Substitutions in a nanobody against a 2Fe-2S ferredoxin-type protein

The surface covered by the binder consisted mostly of loops, including one near the target's N terminus and its C-terminal tail, along with parts of neighbouring strands. The target was a 2Fe-2S ferredoxin-type domain-containing protein from Pseudobdellovibrionaceae, and the binder a 124-residue nanobody. All structures and outcomes here were computational predictions, not measurements.

Target sequence: MVSSKRLQIKGFFSALEITAGDNLLDTLNANNVGIYQSCGANGSCTTCRVFILKGLENCSPRTEIEAERADERGFEDNERLACQTQVFGDIEIEIVNLEIE

Starting design: QVQLVESGGGLVQAGGSLTLSCVASGRTSNIYQRGWFRQAPGKEREFVAAIDSSGRYRNYADSVKGRFTISRDDAKNTVYLQMNSLKPEETAVYYCAAIELEREGPSSPVTYYWGQGTQVTVSS

Initially, target Phe13 sat among binder Gln33, Phe37, Phe47, Ala50, Ala97, Ile99 and Tyr112, while binder Tyr32 and Tyr57 lay against target Phe12. Each variant was built on and compared with the best design so far, called the template.

By the model's reckoning, Q33L in CDR1 made a far weaker binder than the template. Gln33 had rested against target Phe12 and Phe13 and hydrogen-bonded to the Phe13 backbone. Leucine cannot make that bond, which may explain why the variant could not be placed reliably.

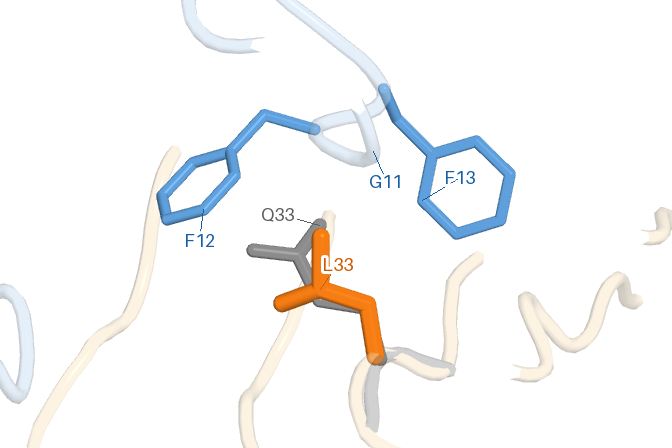
Q33L overlaid on the template's pose near target Gly11, Phe12 and Phe13, with the old side chain gray, the new orange and target residues blue. Dashes in these pictures mark polar contacts in a single prediction; the text goes by what most predictions agree on, which may be fewer bonds.

G105Y with S108Y, both in CDR3, was expected to strengthen the complex. Tyr108 kept its main-chain bond to target Lys10, added another to Glu94, lay against both and bonded to the Ile95 backbone. Tyr105 only grazed target Arg49. Binder Ser107 gained bonds to target Lys10 and Glu94, while binder Pro106 left target Phe51. The contacts pointed to the larger side chain at 108, although neither substitution was isolated. Both were carried forward.

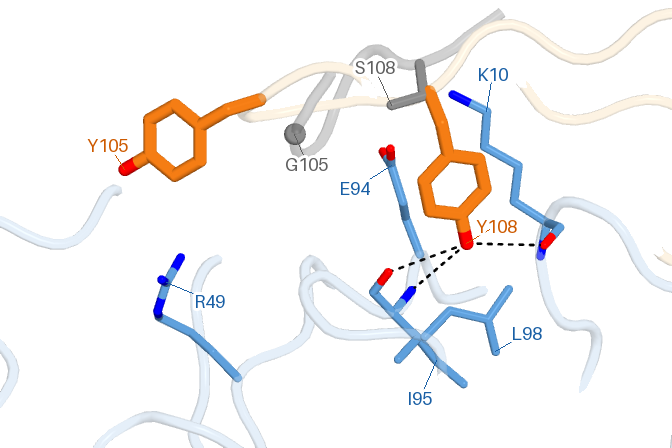
S108Y and G105Y with target Lys10, Arg49, Glu94 and Ile95.

Weaker binding was computed for R34Y in CDR1 with R56Q in CDR2. Position 34 scarcely reached target Phe13 either way. Gln56 made a main-chain bond to target Asn32 but lacked arginine's salt bridge to Glu99, plausibly the main cost.

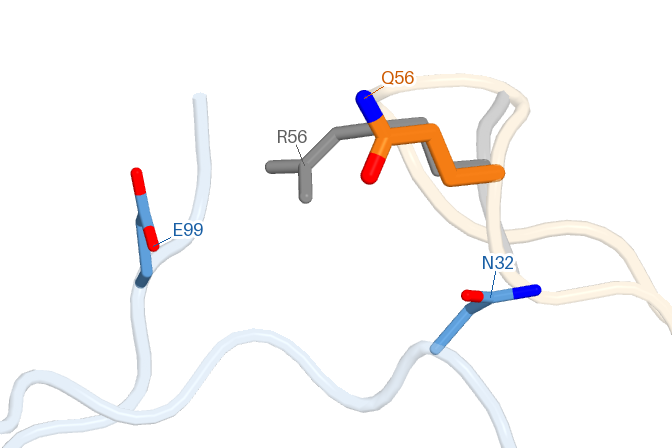
R56Q with target Asn32 and Glu99.

The predicted outcome of S53H in CDR2 was improved engagement. Serine had bonded to the backbone of target Ile100. Histidine bonded to the backbones of Glu99, Ile100 and Glu101 and leaned on the latter two, suggesting that a longer, polar ring suited the tail. This variant became the template.

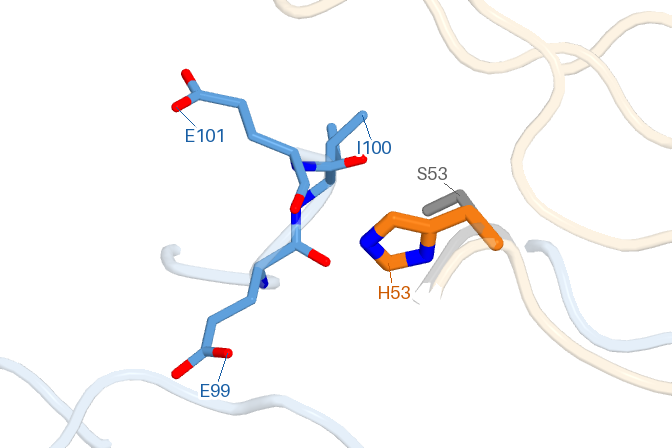
S53H with target Glu99, Ile100 and Glu101.

H53N appeared detrimental to modelled binding. Asparagine retained only the bond to the target Ile100 backbone, much like the original serine. Polarity alone seemed insufficient without histidine's reach and flat surface.

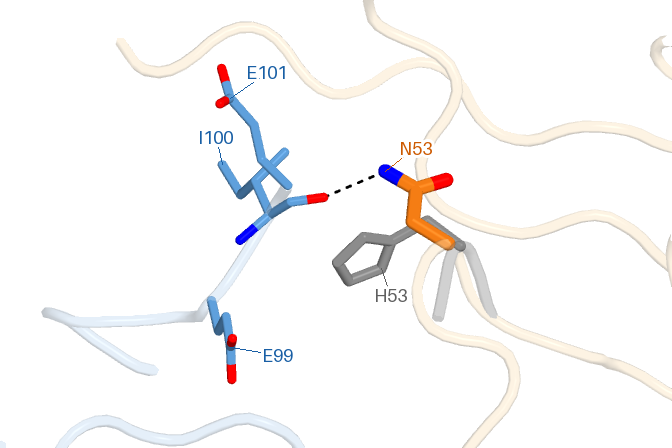
H53N with target Glu99, Ile100 and Glu101.

The model rated P106E with S107P, in CDR3, a weaker binder than the template. Pro106, back against target Phe51 in this template, gave way to a glutamate that merely brushed it. Proline at 107, lacking any hydrogen-bond donor, lost serine's bonds to target Lys10 and Glu94. Either loss could have mattered.

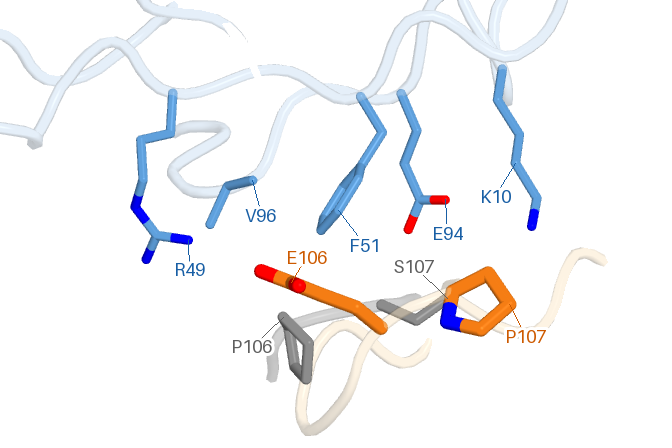
P106E and S107P with target Lys10, Phe51 and Glu94.

Y32W in CDR1 with D52Q in CDR2 was expected to weaken the complex greatly. Trp32 kept tyrosine's contacts with target Phe12, Leu98 and Ile100 and added a bond to the Gly11 backbone, while position 52 stayed marginal. However, binder Gln33 and His53 lost their bonds to the target Phe13 and Glu99 backbones, respectively. Added bulk may have displaced these neighbours.

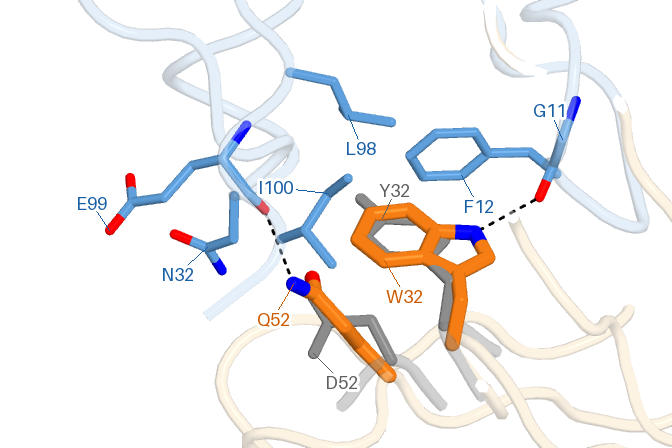
Y32W and D52Q with target Gly11, Phe12, Asn32, Leu98 and Ile100.

Tighter binding was computed for Y32F in CDR1 with Y57F in CDR2. Phe32 retained its partners and added target Gly11. Phe57 kept target Phe12, Leu16 and Val33 but left Asn32. These largely nonpolar surroundings probably suited rings without hydroxyls, although the contributions were not separated. Both entered the template.

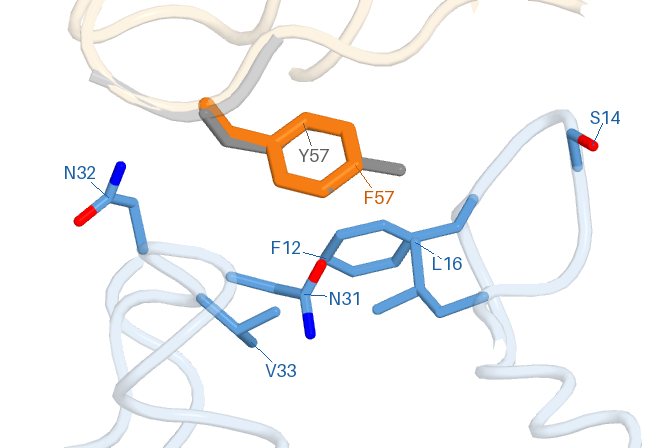
Y57F with target Phe12, Leu16, Asn32 and Val33.

For N59Q in CDR2, the predicted outcome was essentially no change. Asparagine had only skimmed the target, whereas glutamine lay against Ser14 and bonded to the Ala15 backbone. Meanwhile, binder Ala50 lost contact with target Phe13, and binder Tyr105 lost a bond it had by then formed with target Arg49, perhaps cancelling the gain. Asn59 stayed.

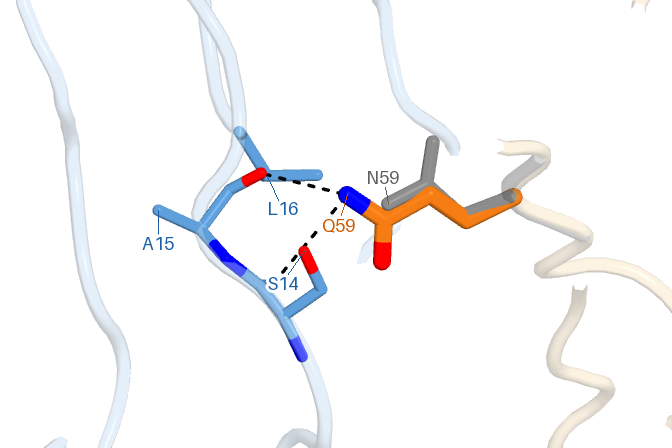
N59Q with target Ser14, Ala15 and Leu16.

A97F with Y108L, both in CDR3, appeared severely detrimental to predicted binding. No dependable arrangement of the complex emerged. Phenylalanine may have crowded target Phe13 where alanine had fitted, and leucine may have failed to replace tyrosine's contacts with target Lys10, Glu94, Ile95 and Leu98.

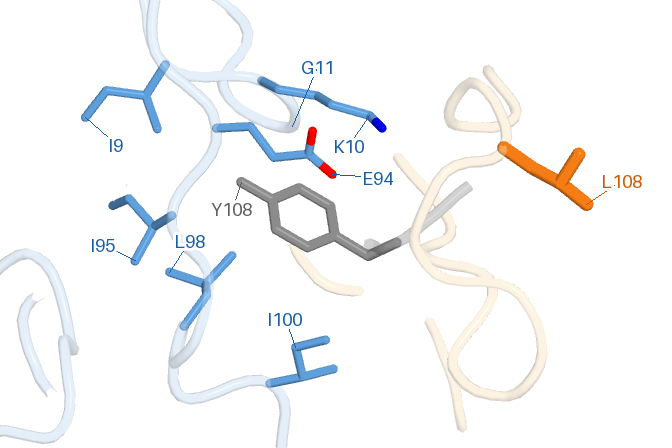
Y108L overlaid on the template's pose near target Lys10, Glu94, Ile95 and Leu98.

By the model's estimate, F57T in CDR2 with S107N in CDR3 bound far more weakly than the template. Thr57 bonded to the target Asn32 backbone but gave up the ring's contacts with Phe12, Leu16 and Val33. Asn107 lost the bonds to target Lys10 and Glu94. The new polar contact apparently could not repay these losses.

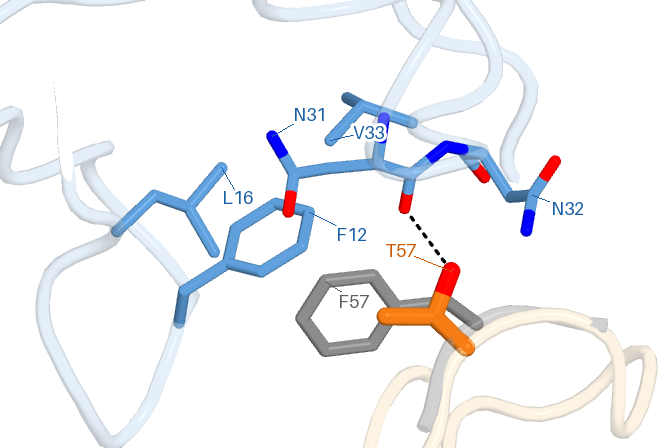
F57T with target Phe12, Leu16, Asn32 and Val33.

A98R with L101F, in CDR3, was expected to weaken the complex sharply. Binder Ala98 had hardly reached target Phe13, and binder Leu101 had rested on target Ile100. The variant's placement was too uncertain to give contacts, so crowding by the larger residues remained a guess.

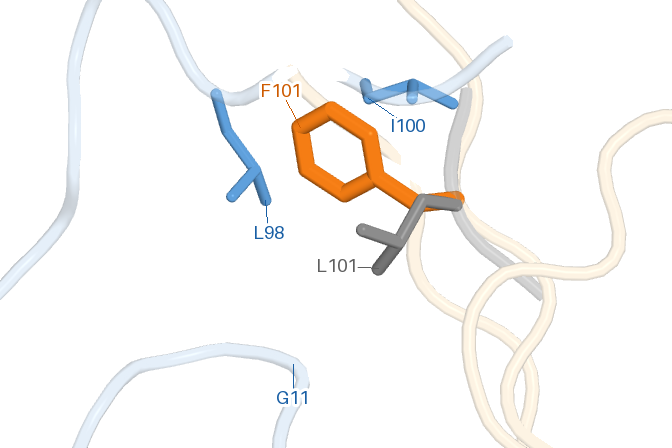
L101F overlaid on the template's pose near target Gly11, Leu98 and Ile100.

The computation for F32Y in CDR1 with A97I in CDR3 gave weaker binding. Tyr32 lost contact with target Gly11. Ile97 still met target Phe13, but binder Ala50 no longer did. The restored hydroxyl, a shift of Phe13 by the branched side chain, or both could have been responsible.

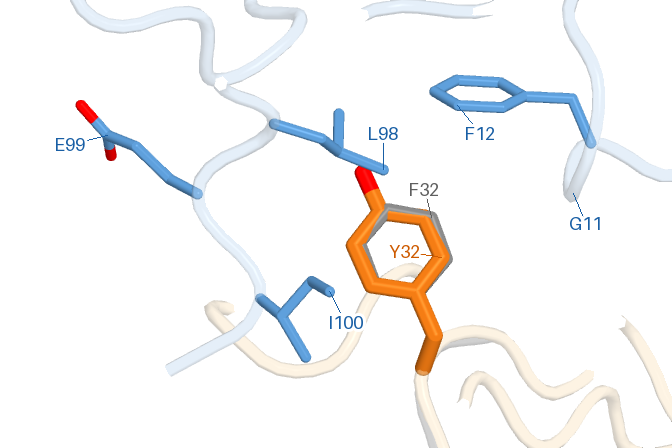
F32Y with target Gly11, Phe12, Leu98 and Ile100.

The modelled outcome of F32L in CDR1 with P106W in CDR3 was a large loss of engagement. Leu32 no longer reached target Ile100. Trp106 settled against target Val96, while binder Tyr105 lost its contacts with Val96 and Arg49, suggesting that tryptophan had displaced its neighbour.

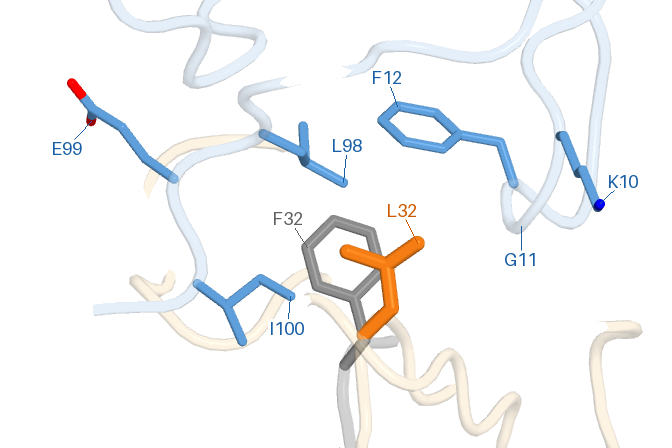
F32L with target Gly11, Phe12, Leu98 and Ile100.

H53K in CDR2 with Y105G in CDR3 appeared harmful to computed binding. Lysine held only target Glu101, losing histidine's contacts with Glu99 and Ile100. Glycine gave up tyrosine's bond to target Arg49 and its contact with Val96. A positive charge near the acidic tail apparently did not compensate.

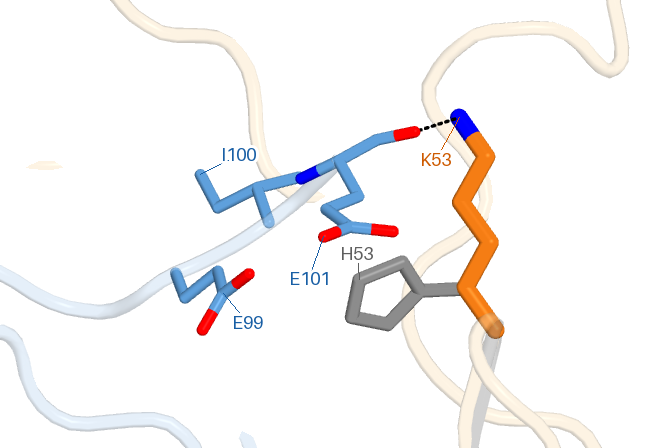
H53K with target Glu99, Ile100 and Glu101.

The model judged A50V in CDR2 with I99Y in CDR3 a far weaker binder than the template. Both original residues had lined the pocket for target Phe13, with Ile99 also meeting target Gly11 and Phe12. The variant found no trustworthy position, possibly because larger side chains overfilled that pocket.

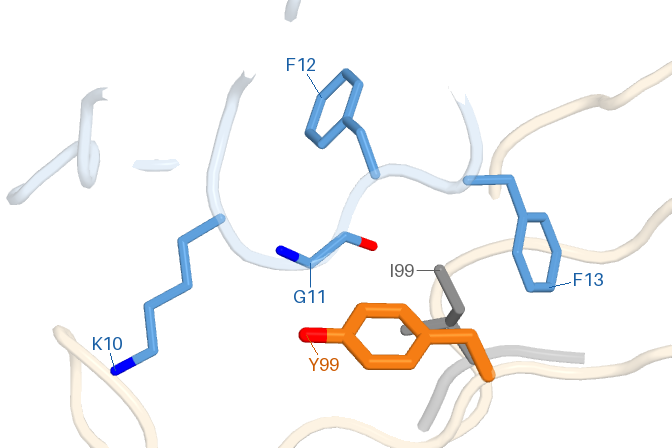
I99Y with target Lys10, Gly11, Phe12 and Phe13.

P109E with Y112E, in CDR3, was expected to strengthen the complex. Neither glutamate touched the target consistently, and Tyr112's contact with target Phe13 disappeared, so the direct contacts did not explain the gain. Binder Pro106 and Tyr108 picked up target Phe51 and Ile100, respectively, perhaps through a resettling of the loop. Both substitutions were kept.

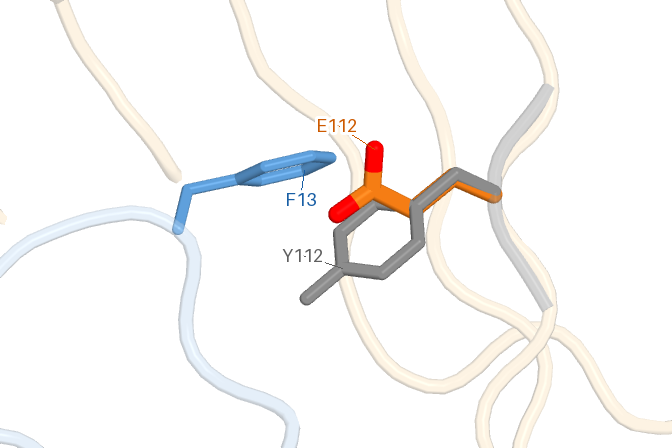
Y112E with target Phe13.

Much weaker binding was computed for F32Y in CDR1 with N59Y in CDR2. Tyr32 again lost target Gly11. Tyr59 exchanged the bond that Asn59 now made to target Ser14 for packing there and a bond to the Phe13 backbone. Binder His53 lost its bonds to target Glu99 and Ile100, and binder Arg56 its bond to target Asn32, suggesting that CDR2 had shifted.

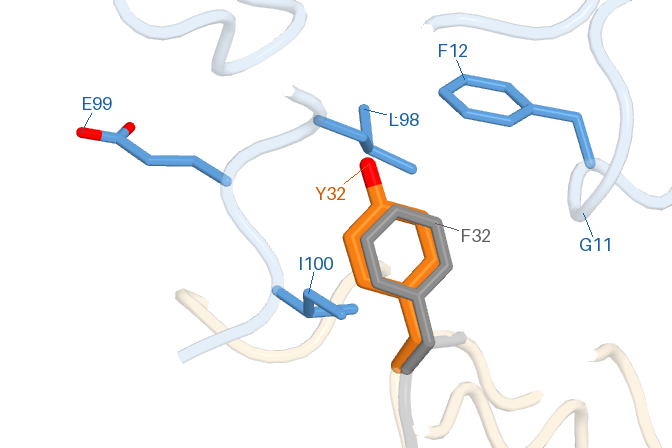
F32Y with target Gly11, Phe12, Glu99 and Ile100.

The best design overall carried Y32F, S53H, Y57F, G105Y, S108Y, P109E and Y112E. It was predicted to bind far better than the starting design, with a confidently modelled interface.

Final design: QVQLVESGGGLVQAGGSLTLSCVASGRTSNIFQRGWFRQAPGKEREFVAAIDHSGRFRNYADSVKGRFTISRDDAKNTVYLQMNSLKPEETAVYYCAAIELEREYPSYEVTEYWGQGTQVTVSS

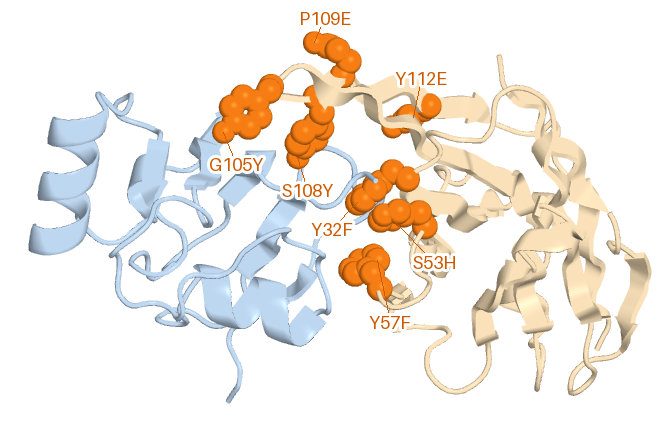
The final complex, with the target pale blue, the binder pale orange and side chains differing from the start as orange spheres.

The predictions favored a pocket for target Phe13 made from binder Phe37, Phe47, Ile99 and small alanines at 50 and 97, with Gln33 bonding to the target backbone. Beside target Phe12, they favored phenylalanine at binder positions 32 and 57. The target's tail was best served by binder His53 along its backbone, Arg56 opposite target Glu99, and Leu101 against target Ile100. Binder Ser107 and Tyr108 supplied hydrogen bonds and aromatic packing around target Lys10 and Glu94, while binder Tyr105 reached target Arg49 and Val96. Glutamates at binder 109 and 112 were favored as a pair, for unclear reasons.

The predictions argued against adding bulk around the Phe13 pocket, replacing the rings at binder 32, 53, 57, 105 or 108 with nonaromatic residues, and gaining a local contact at the expense of neighbouring hydrogen bonds. Most of these preferences were inferred from paired substitutions, with the most direct support belonging to Gln33 and His53.